# Refining a minibinder against a bacterial PIN domain protein

The target is a bacterial PIN domain-containing protein, possibly represented here by a single domain. Its site spans several helices and a loop, with a hydrophobic patch bordered by polar, often acidic side chains.

Target sequence: MKHKVYIETSVVSYLTAWRSRDLVIAGNQETTKEWWDRKNEFDIFISQFVLDEAAAGDSGAAHARLDALQGIRELEVVEQVIEIAQELVIQTALPSKARLDALHIAVAALHRMNFLLTWNCTHIANPMQRPMIENVIRGFGYTPPVICTPQELLEALNENYEPDY

The starting minibinder, 71 residues long: QPRFLQSPEEIFRLIPRLAGGYSDEELGIDLDDFDIEDQDFDDTPDGRRRQTIFLIRLFDRFTDARIRIQQ

The predicted pose of the binder on its target:
Amino acid sequence: MKHKVYIETSVVSYLTAWRSRDLVIAGNQETTKEWWDRKNEFDIFISQFVLDEAAAGDSGAAHARLDALQGIRELEVVEQVIEIAQELVIQTALPSKARLDALHIAVAALHRMNFLLTWNCTHIANPMQRPMIENVIRGFGYTPPVICTPQELLEALNENYEPDY
Amino acid sequence: QPRFLQSPEEIFRLIPRLAGGYSDEELGIDLDDFDIEDQDFDDTPDGRRRQTIFLIRLFDRFTDARIRIQQ
């Protein structure tokens, strides 16, 4: 049974953007491409939230993001997604600019994703917020997805080839 | 995956959950602003996109109101 991974918009942005002059960002872009080459080891998903964000901004960049997303299965945005997202914002005091981040977490949790893959460490992958995020999700009866970066998930795949002694 | 929000009745059932026990008047929300009875979300890619935009509008409006009143 393959693990289920929800791909948040920042991953697609790193995959398709022009190579950055910032060495850290360029390294993360390379890591994203490496993970993307192994994506078939997972069951991968997006949502309409990802599609809407990918379509925004510069038309050429948006076209590249939307091309990368063709054929990926789409999670349904059902009414409880909105309820979970609202509670996340209220309990974690997320700023108004980060409210879409709560929607990504909520849709991944409701559909029982194993991982939420993101580069957004400010709001989604923030370790100071994680316990409250998990409490909200468990309060609705779901198991929180593991929120991680492409770097972390790729490292986890490589470590699984070590035999136990 | 179950289909979602095919009718105004489904939207009206969601509203009290977003209101968190407050009335529309307490929240300062006029439901007529959302044209709930005029929403048409078919099961096409465009219909699902329109539904998502509408749900985000509800989410933003009710969440803002609840945060403001709880201060």

Every structure, gain, loss and tie described here is a computational estimate, not a measurement.

The binder approaches with an N-terminal loop and two helices. Each round makes three replacements in the running best, which is initially the starting design. Replaced residues always belong to the binder, and the residues they touch belong to the target.

## Round 1: F4Q, F59V, F62W

Binder loop residue Phe4 lies against target Val77, Val78 and Glu79. On helix 2, Phe59 nestles among target Ile82, Ala85, Gln86, Val89, Arg99 and Leu103, while Phe62 grazes Gln86.

The replacements are predicted to be very harmful. Gln4 only skims the target, and Val59 keeps just Ile82 and Gln86. Valine is probably too short to fill the ring's space.

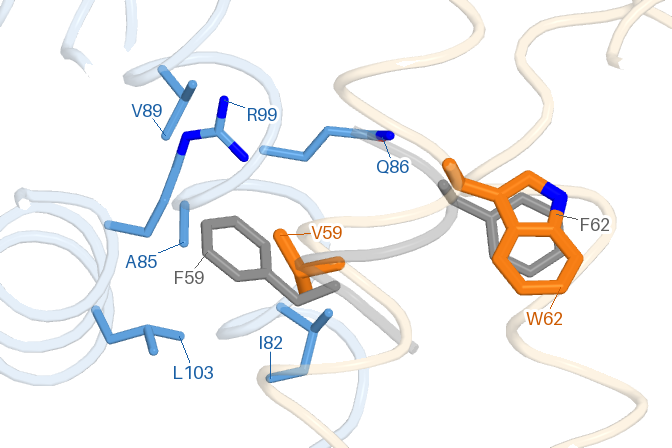
F59V and F62W, with old side chains gray, new ones orange, and target residues including Ile82, Gln86 and Leu103 blue. Each close-up shows one of several predicted models, with close polar atoms joined by dashes; the text goes by what most predictions agree on, which may be fewer bonds.

## Round 2: R49G, R66L, I67W

Along helix 2, Arg49 brushes target Gln48 and Asp52, Arg66 hydrogen-bonds to Gln86 and leans on Ile90, and Ile67 skims Val89, Ile90 and Arg99.

This set is also predicted to be very harmful. Trp67 gains a hydrogen bond to the backbone of target Leu94, but Gly49 loses contact and Leu66 retains little. The lost bond to Gln86 may matter, as may glycine's tendency to loosen helices.

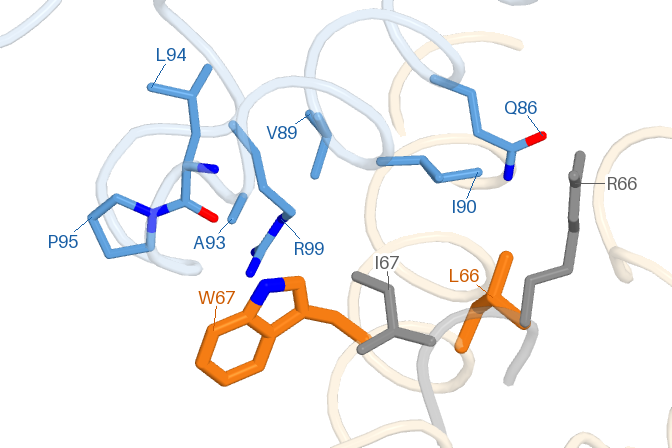
R66L and I67W beside target Gln86, Ile90 and Leu94.

## Round 3: L14F, L18Q, D60W

On helix 1, Leu14 rests on target Glu79, and Leu18 meets Ile82 while its backbone hydrogen-bonds to Gln86. Asp60, on helix 2, just reaches target Arg99.

A strongly harmful effect is predicted. Phe14 stays on Glu79, while Gln18 bonds to Gln86 but leaves Ile82. Trp60 covers much of the patch used by binder Phe59, which loses Ala85, so the rings may compete for space.

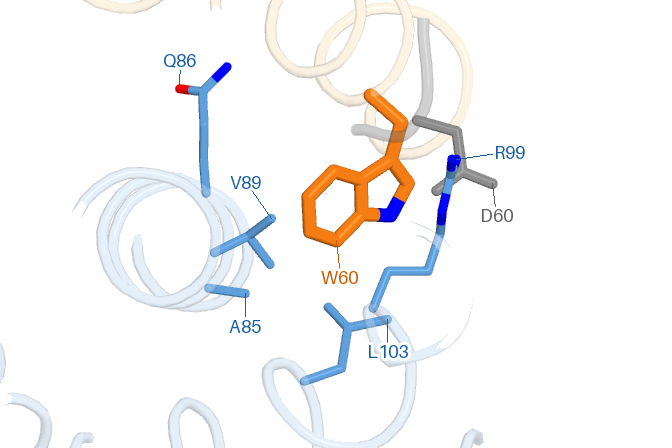
D60W with target Ala85, Val89, Arg99 and Leu103.

## Round 4: R48A, T52A, T63A

Three helix 2 residues become alanine. Arg48 lightly touches target Gln48 and Glu76, Thr52 sits against Gln48 and Phe49, and Thr63 contacts Val89 and hydrogen-bonds to Gln86.

The trimming is predicted to be very harmful. Ala48 loses contact, Ala52 trades Phe49 for Val77, and Ala63 hardly reaches the target. Binder Arg66 also loses its bond to Gln86, suggesting a weakened polar network there.

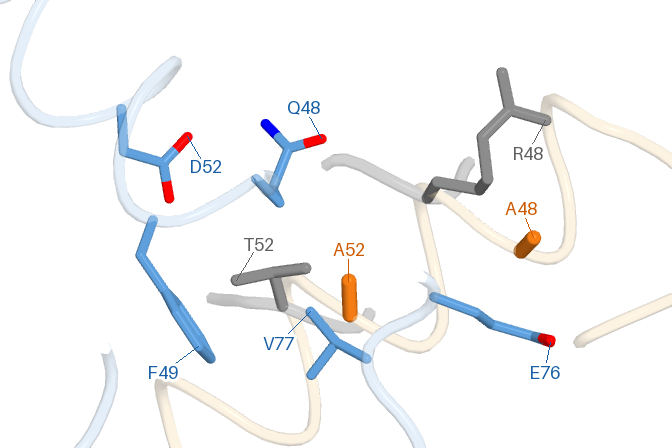
T52A and R48A near target Gln48, Phe49 and Val77.

## Round 5: R48N, T63Q, D64Q

Neutral amides replace the lightly engaged Arg48, the Gln86-bonding Thr63, and Asp64, which forms a salt bridge from helix 2 to target Arg99.

Together they are predicted to be very harmful. The binder has no reliable modelled placement, so contacts cannot explain the result. Glutamine can hydrogen-bond, but its length may be unsuitable where threonine sits.

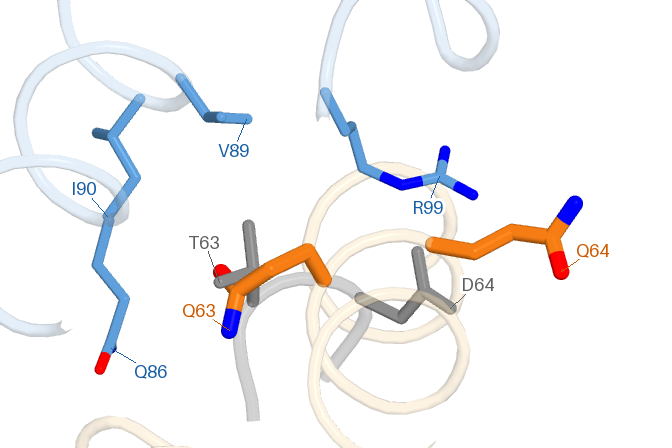
T63Q and D64Q with target Gln86, Val89 and Arg99.

## Round 6: F4Y, R48Y, F59E

Tyrosines replace Phe4, which lies along target Val77 to Glu79, and the peripheral Arg48. Glutamate replaces Phe59 in the patch around target Ile82 and Leu103.

The predicted effect is severely harmful, and no dependable pose emerges. Burying a charge among hydrophobic side chains is costly, which makes F59E a plausible cause, though it is not tested alone.

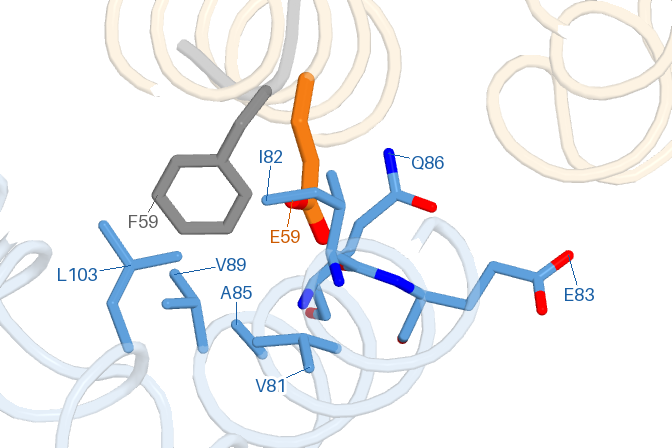
F59E laid onto the earlier design's pose, near target Ile82, Ala85 and Leu103.

## Round 7: E10H, L14H, L55F

Glu10 on helix 1 grazes target Glu79, which Leu14 contacts more fully. Leu55 on helix 2 presses against target Ile82.

These replacements are predicted to be very harmful. His10 has no lasting contact, though His14 hydrogen-bonds to Glu79 and Phe55 adds Leu103. Binder Ile56 meanwhile loses Leu103, so the larger ring may simply displace its neighbour.

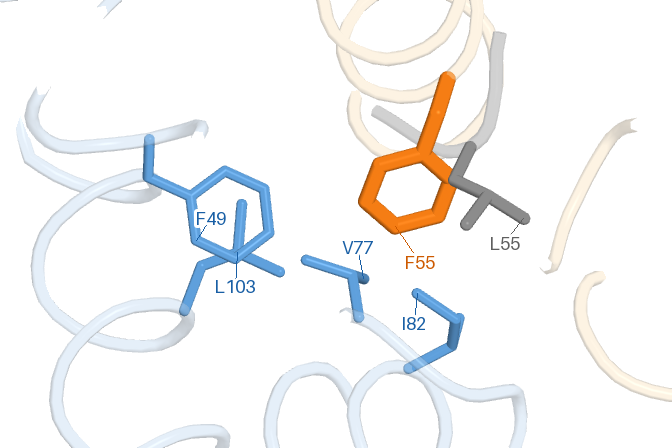
L55F among target Phe49, Val77, Ile82 and Leu103.

## Round 8: L14Q, R49V, L55E

Leu14 and Leu55, which cover target Glu79 and Ile82 respectively, become polar. Arg49, at the edge of target Gln48 and Asp52, becomes valine.

The combination is predicted to be highly harmful, leaving the binder's position uncertain. A carboxylate probably makes a poor partner for Ile82, and valine is less suited to helices than arginine.

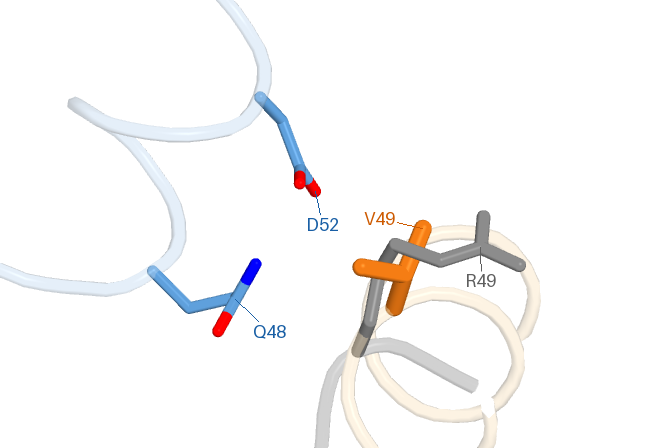
R49V beside target Gln48 and Asp52.

## Round 9: R48K, D64W, I67W

Arg48 and Ile67 make only glancing contacts, the former near target Gln48 and the latter near Val89. Asp64 pairs with target Arg99.

The set is predicted to be harmless but brings no gain, so the starting design remains the running best. Lys48 makes no steady contact, Trp64 settles on target Ser96, and Trp67 brushes Val89. The salt bridge seems dispensable here, perhaps because new packing compensates.

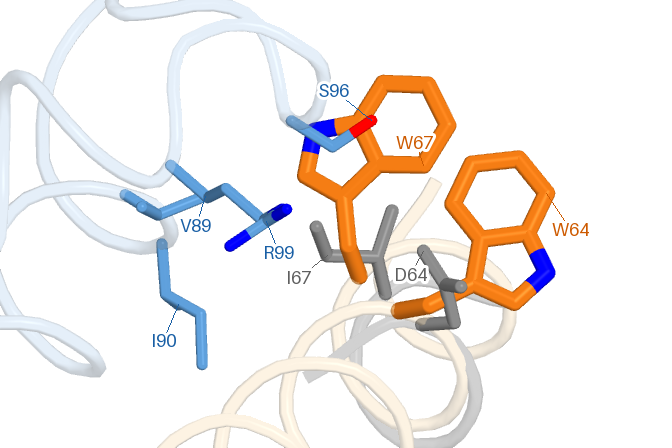
I67W and D64W near target Val89, Ser96 and Arg99.

## Round 10: R17G, F59Q, F62H

Arg17 on helix 1 forms a salt bridge with target Glu83. Phe59 fills the hydrophobic patch, and Phe62 skims target Gln86.

Replacing them is predicted to be very harmful, with no trustworthy pose to inspect. Losing a charge pair and a well-packed ring at once is a likely explanation.

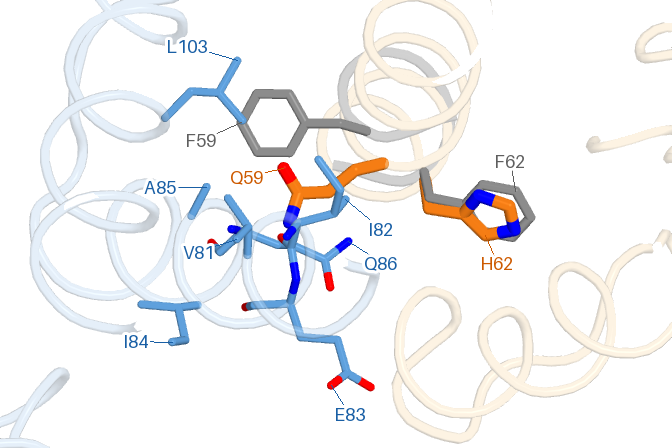
F59Q and F62H laid onto the earlier design's pose, with target Ile82, Gln86 and Leu103.

## Round 11: Q1T, L18Y, D64W

The binder's terminal Gln1 brushes target Glu76, Leu18 engages Ile82 and Gln86, and Asp64 pairs with Arg99.

The changes are predicted to be strongly harmful. Thr1 and Tyr18 keep the old contacts, while Trp64 only grazes Ser96 and Arg99. Binder Arg17, Leu55 and Thr63 all lose packing. Since D64W is tolerated in round 9, the bulky tyrosine may be nudging the helices out of position.

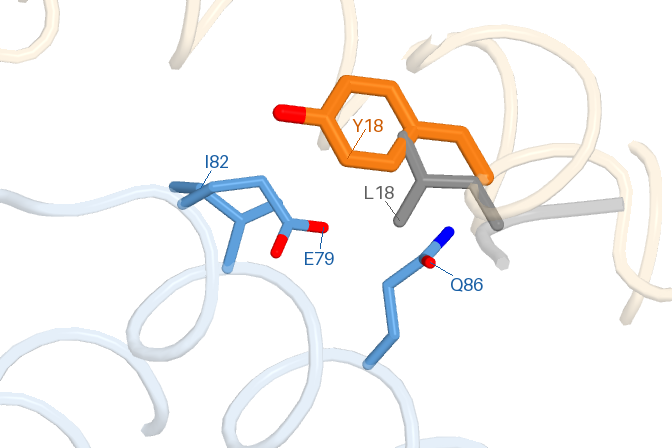
L18Y beside target Glu79, Ile82 and Gln86.

## Round 12: F4Y, D60E, D64G

Phe4, against target Val77 to Glu79, gains a hydroxyl. Asp60, just touching target Arg99, lengthens, and Asp64 gives up the side chain that pairs with that arginine.

This is predicted to be very harmful. Without a reliable pose the cause is unclear, although glycine could destabilize helix 2.

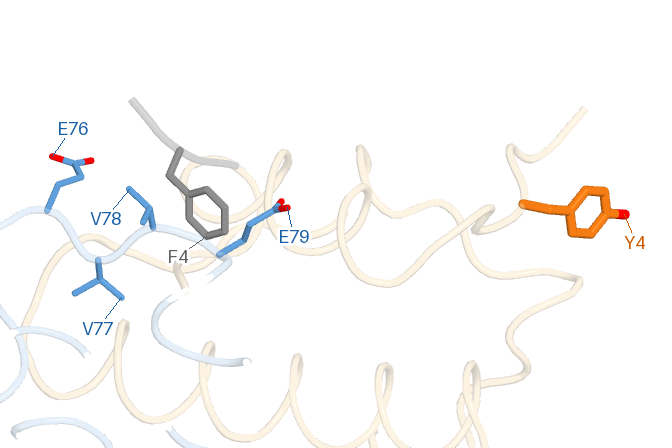
F4Y laid onto the earlier design's pose, alongside target Glu76 to Glu79.

## Round 13: T52W, L55V, I67W

Thr52 contacts target Gln48 and Phe49, Leu55 covers Ile82, and Ile67 sits loosely by Val89, Ile90 and Arg99.

A very harmful result is predicted. Trp52 adds Val77, but Val55 scarcely reaches Ile82 and Trp67 has no stable partner. Binder Ile56 loses Leu103 and Phe59 loses Val89, suggesting that the altered sizes spoil the fit of helix 2.

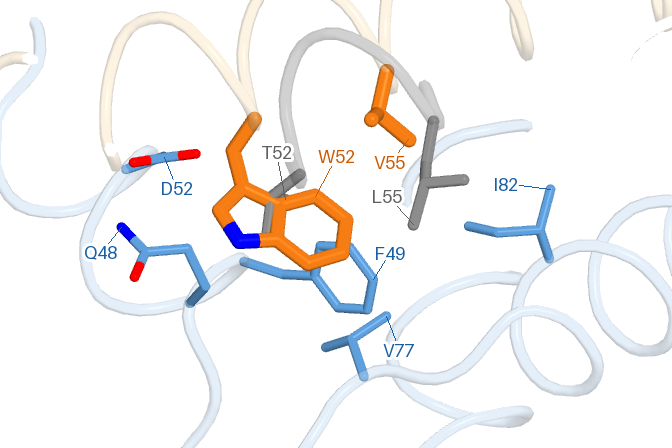
T52W and L55V with target Phe49, Val77 and Ile82.

## Round 14: P2I, R49T, T52Q

Pro2 in the binder's loop grazes target Glu76, Arg49 skims Gln48 and Asp52, and Thr52 rests on Gln48 and Phe49.

The trio is predicted to be very harmful. Ile2 remains peripheral, Thr49 hydrogen-bonds to Asp52, and Gln52 lies against Phe49 and Asp52. Binder Ile56 and Phe59 both lose Leu103, so the new polar contacts may come at the expense of central packing.

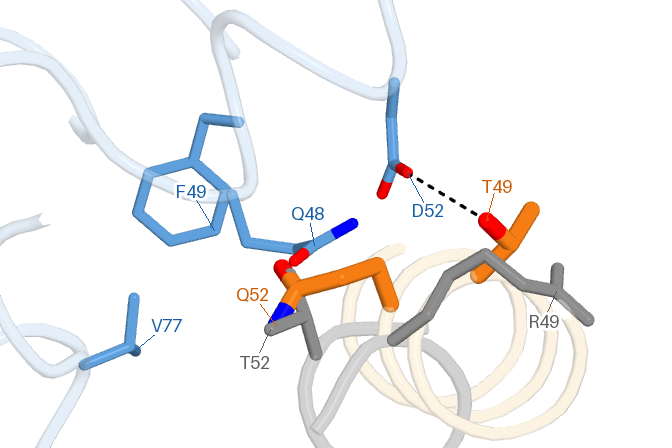
T52Q and R49T near target Gln48, Phe49 and Asp52.

## Round 15: F4L, F59Y, R66E

Phe4 covers target Val77 to Glu79, Phe59 occupies the hydrophobic patch, and Arg66 engages Gln86 and Ile90.

These replacements are predicted to be harmless, roughly tying with the running best, which stays in place. Leu4 disengages and Glu66 keeps only Ile90. Tyr59, however, preserves the ring's packing and hydrogen-bonds to the backbone of target Arg99, which may offset those losses.

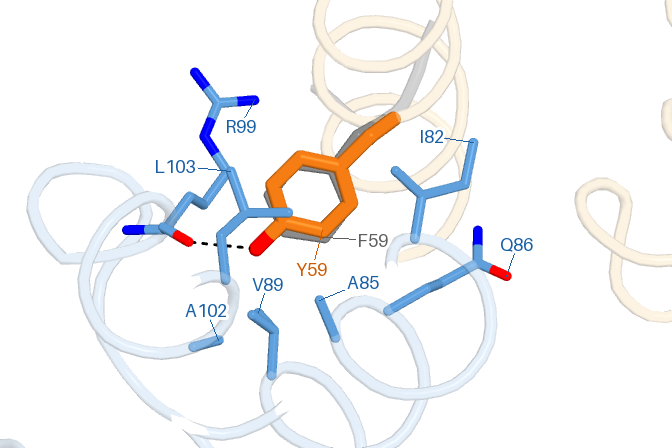
F59Y among target Ile82, Val89, Arg99 and Leu103.

## Round 16: E10D, P16R, Y22R

Glu10 lightly touches target Glu79. Neither Pro16 in helix 1 nor Tyr22 in the following loop has a steady target contact.

The set is predicted to be helpful and becomes the running best. Asp10 still grazes Glu79, and neither arginine engages the target. Elsewhere, binder Arg3 pairs with Glu76, Leu18 gains Glu83 and Thr52 gains Val77, while Phe4 and Ile56 lose packing. The benefit is probably indirect: removing proline may steady helix 1, and positive charge may suit the acidic site.

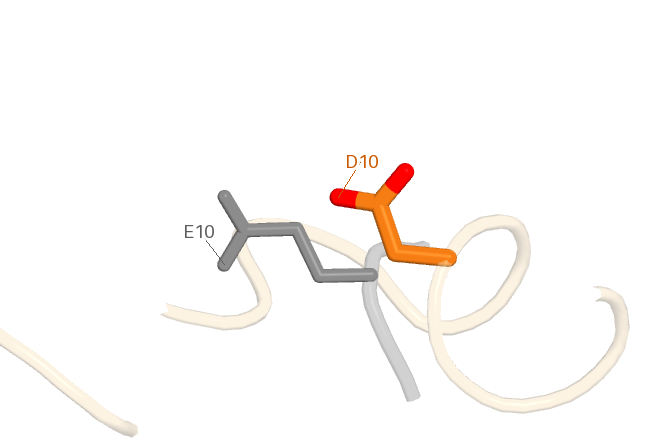
E10D, with no target residue close enough to be drawn.

## Round 17: F12R, D40N, Q51H

In the new running best, Phe12 on helix 1 and Asp40 in a loop have no lasting target contacts. Gln51 on helix 2 brushes target Val77.

Predicted to be helpful, all three replacements are carried forward. Arg12 and Asn40 remain unengaged, His51 still brushes Val77, and binder Leu5 gains packing on Glu79. These contacts explain little, though the further shift toward positive charge may contribute.

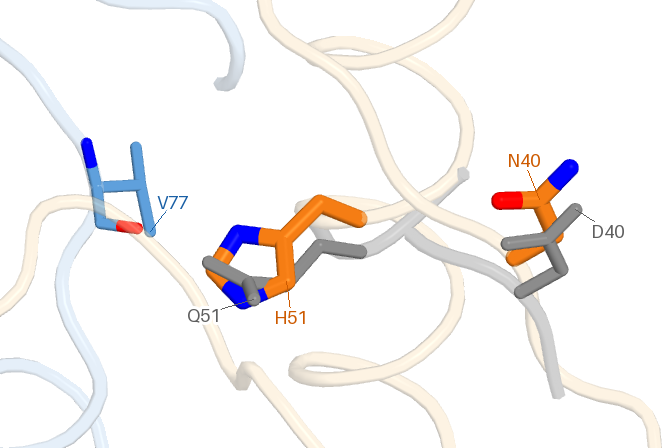
Q51H and D40N, shown with target Val77.

## Round 18: F4S, I53A, L58I

By now Phe4 has no steady hold on the target. On helix 2, Leu58 has none either, and Ile53 only grazes target Asp52.

The predicted effect is helpful, and the running best takes all three replacements. Ser4 contacts and hydrogen-bonds to target Glu76, while Ala53 and Ile58 have no steady partners. Binder Arg3 gains Gln48 and a salt bridge to Glu74, and Leu5 gains Val77, although helix 1 loses some contacts with Glu79 and Glu83. A small polar residue may help the loop settle against the target.

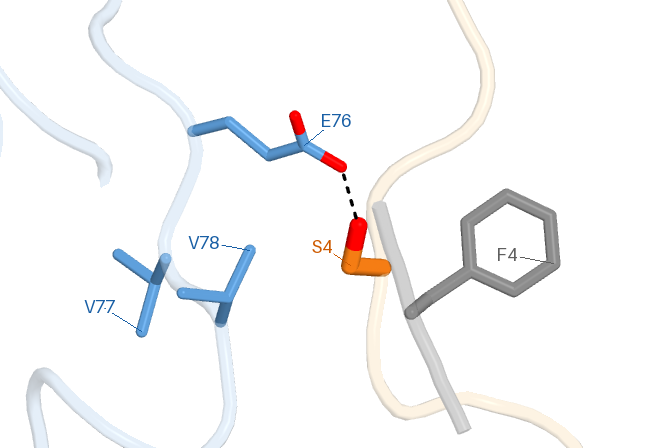
F4S beside target Glu76, Val77 and Val78.

## Round 19: R3F, F59I, R66V

Arg3 now touches target Gln48 and pairs with Glu74. Phe59 fills the hydrophobic patch, while Arg66 engages target Gln86 and Ile90 and forms a salt bridge with Glu87.

This set is predicted to be harmful and is not kept. Phe3 disengages, Val66 makes only faint contacts, and Ile59 misses Arg99 and Leu103. Binder Leu55 and Ile56 also lose packing. Both the missing salt bridges and isoleucine's shorter reach may contribute.

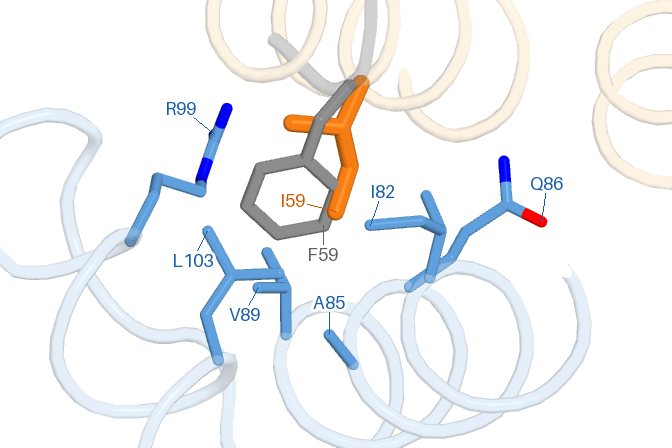
F59I with target Ile82, Ala85, Arg99 and Leu103.

## The resulting design

The overall best comes from round 18 and is predicted to be far better than the start. It carries E10D, P16R, Y22R, F12R, D40N, Q51H, F4S, I53A and L58I.

Final sequence: QPRSLQSPEDIRRLIRRLAGGRSDEELGIDLDDFDIEDQNFDDTPDGRRRHTAFLIRIFDRFTDARIRIQQ

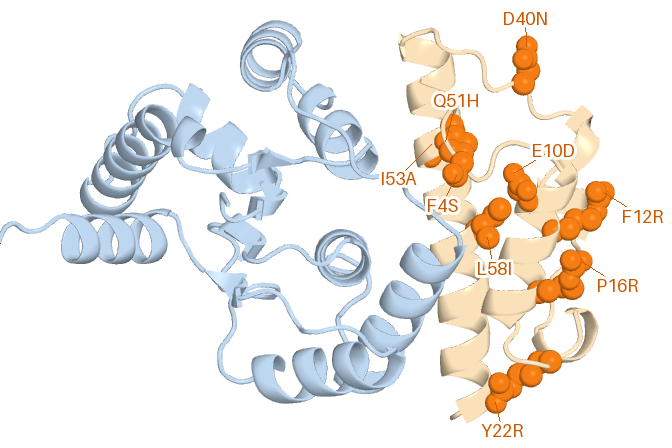
The whole final complex, with the target pale blue, the binder pale orange, and side chains that differ from the start as orange spheres.

## What this target wants from a binder

Because replacements come in groups, preferences at single positions are inferences. The predictions favor an aromatic ring at binder position 59, spanning target Ile82 to Leu103. Phenylalanine fits and tyrosine appears tolerated. Around it, they favor keeping binder Leu14, Leu18 and Leu55 against target Ile82, Ile56 against Phe49 and Leu100, and compact threonines at 52 and 63.

At the rim, the predictions favor positive charges and hydrogen-bond partners. In the final model, binder Arg3, Arg13, Arg17 and Arg66 pair with target Glu74, Glu79, Glu83 and Glu87, respectively. Binder Ser4 bonds to target Glu76, and His51 and Thr52 to Gln48. Binder Asp64 pairs with target Arg99, though positions 64 and 66 each tolerate a replacement in one combination.

The predictions disfavor non-aromatic residues at 59, changes of size or polarity at the interface leucines, and glycine in the helices. They favor leaving the hydrophobic centre intact while adjusting the N-terminal loop and adding positive charge away from the contact surface.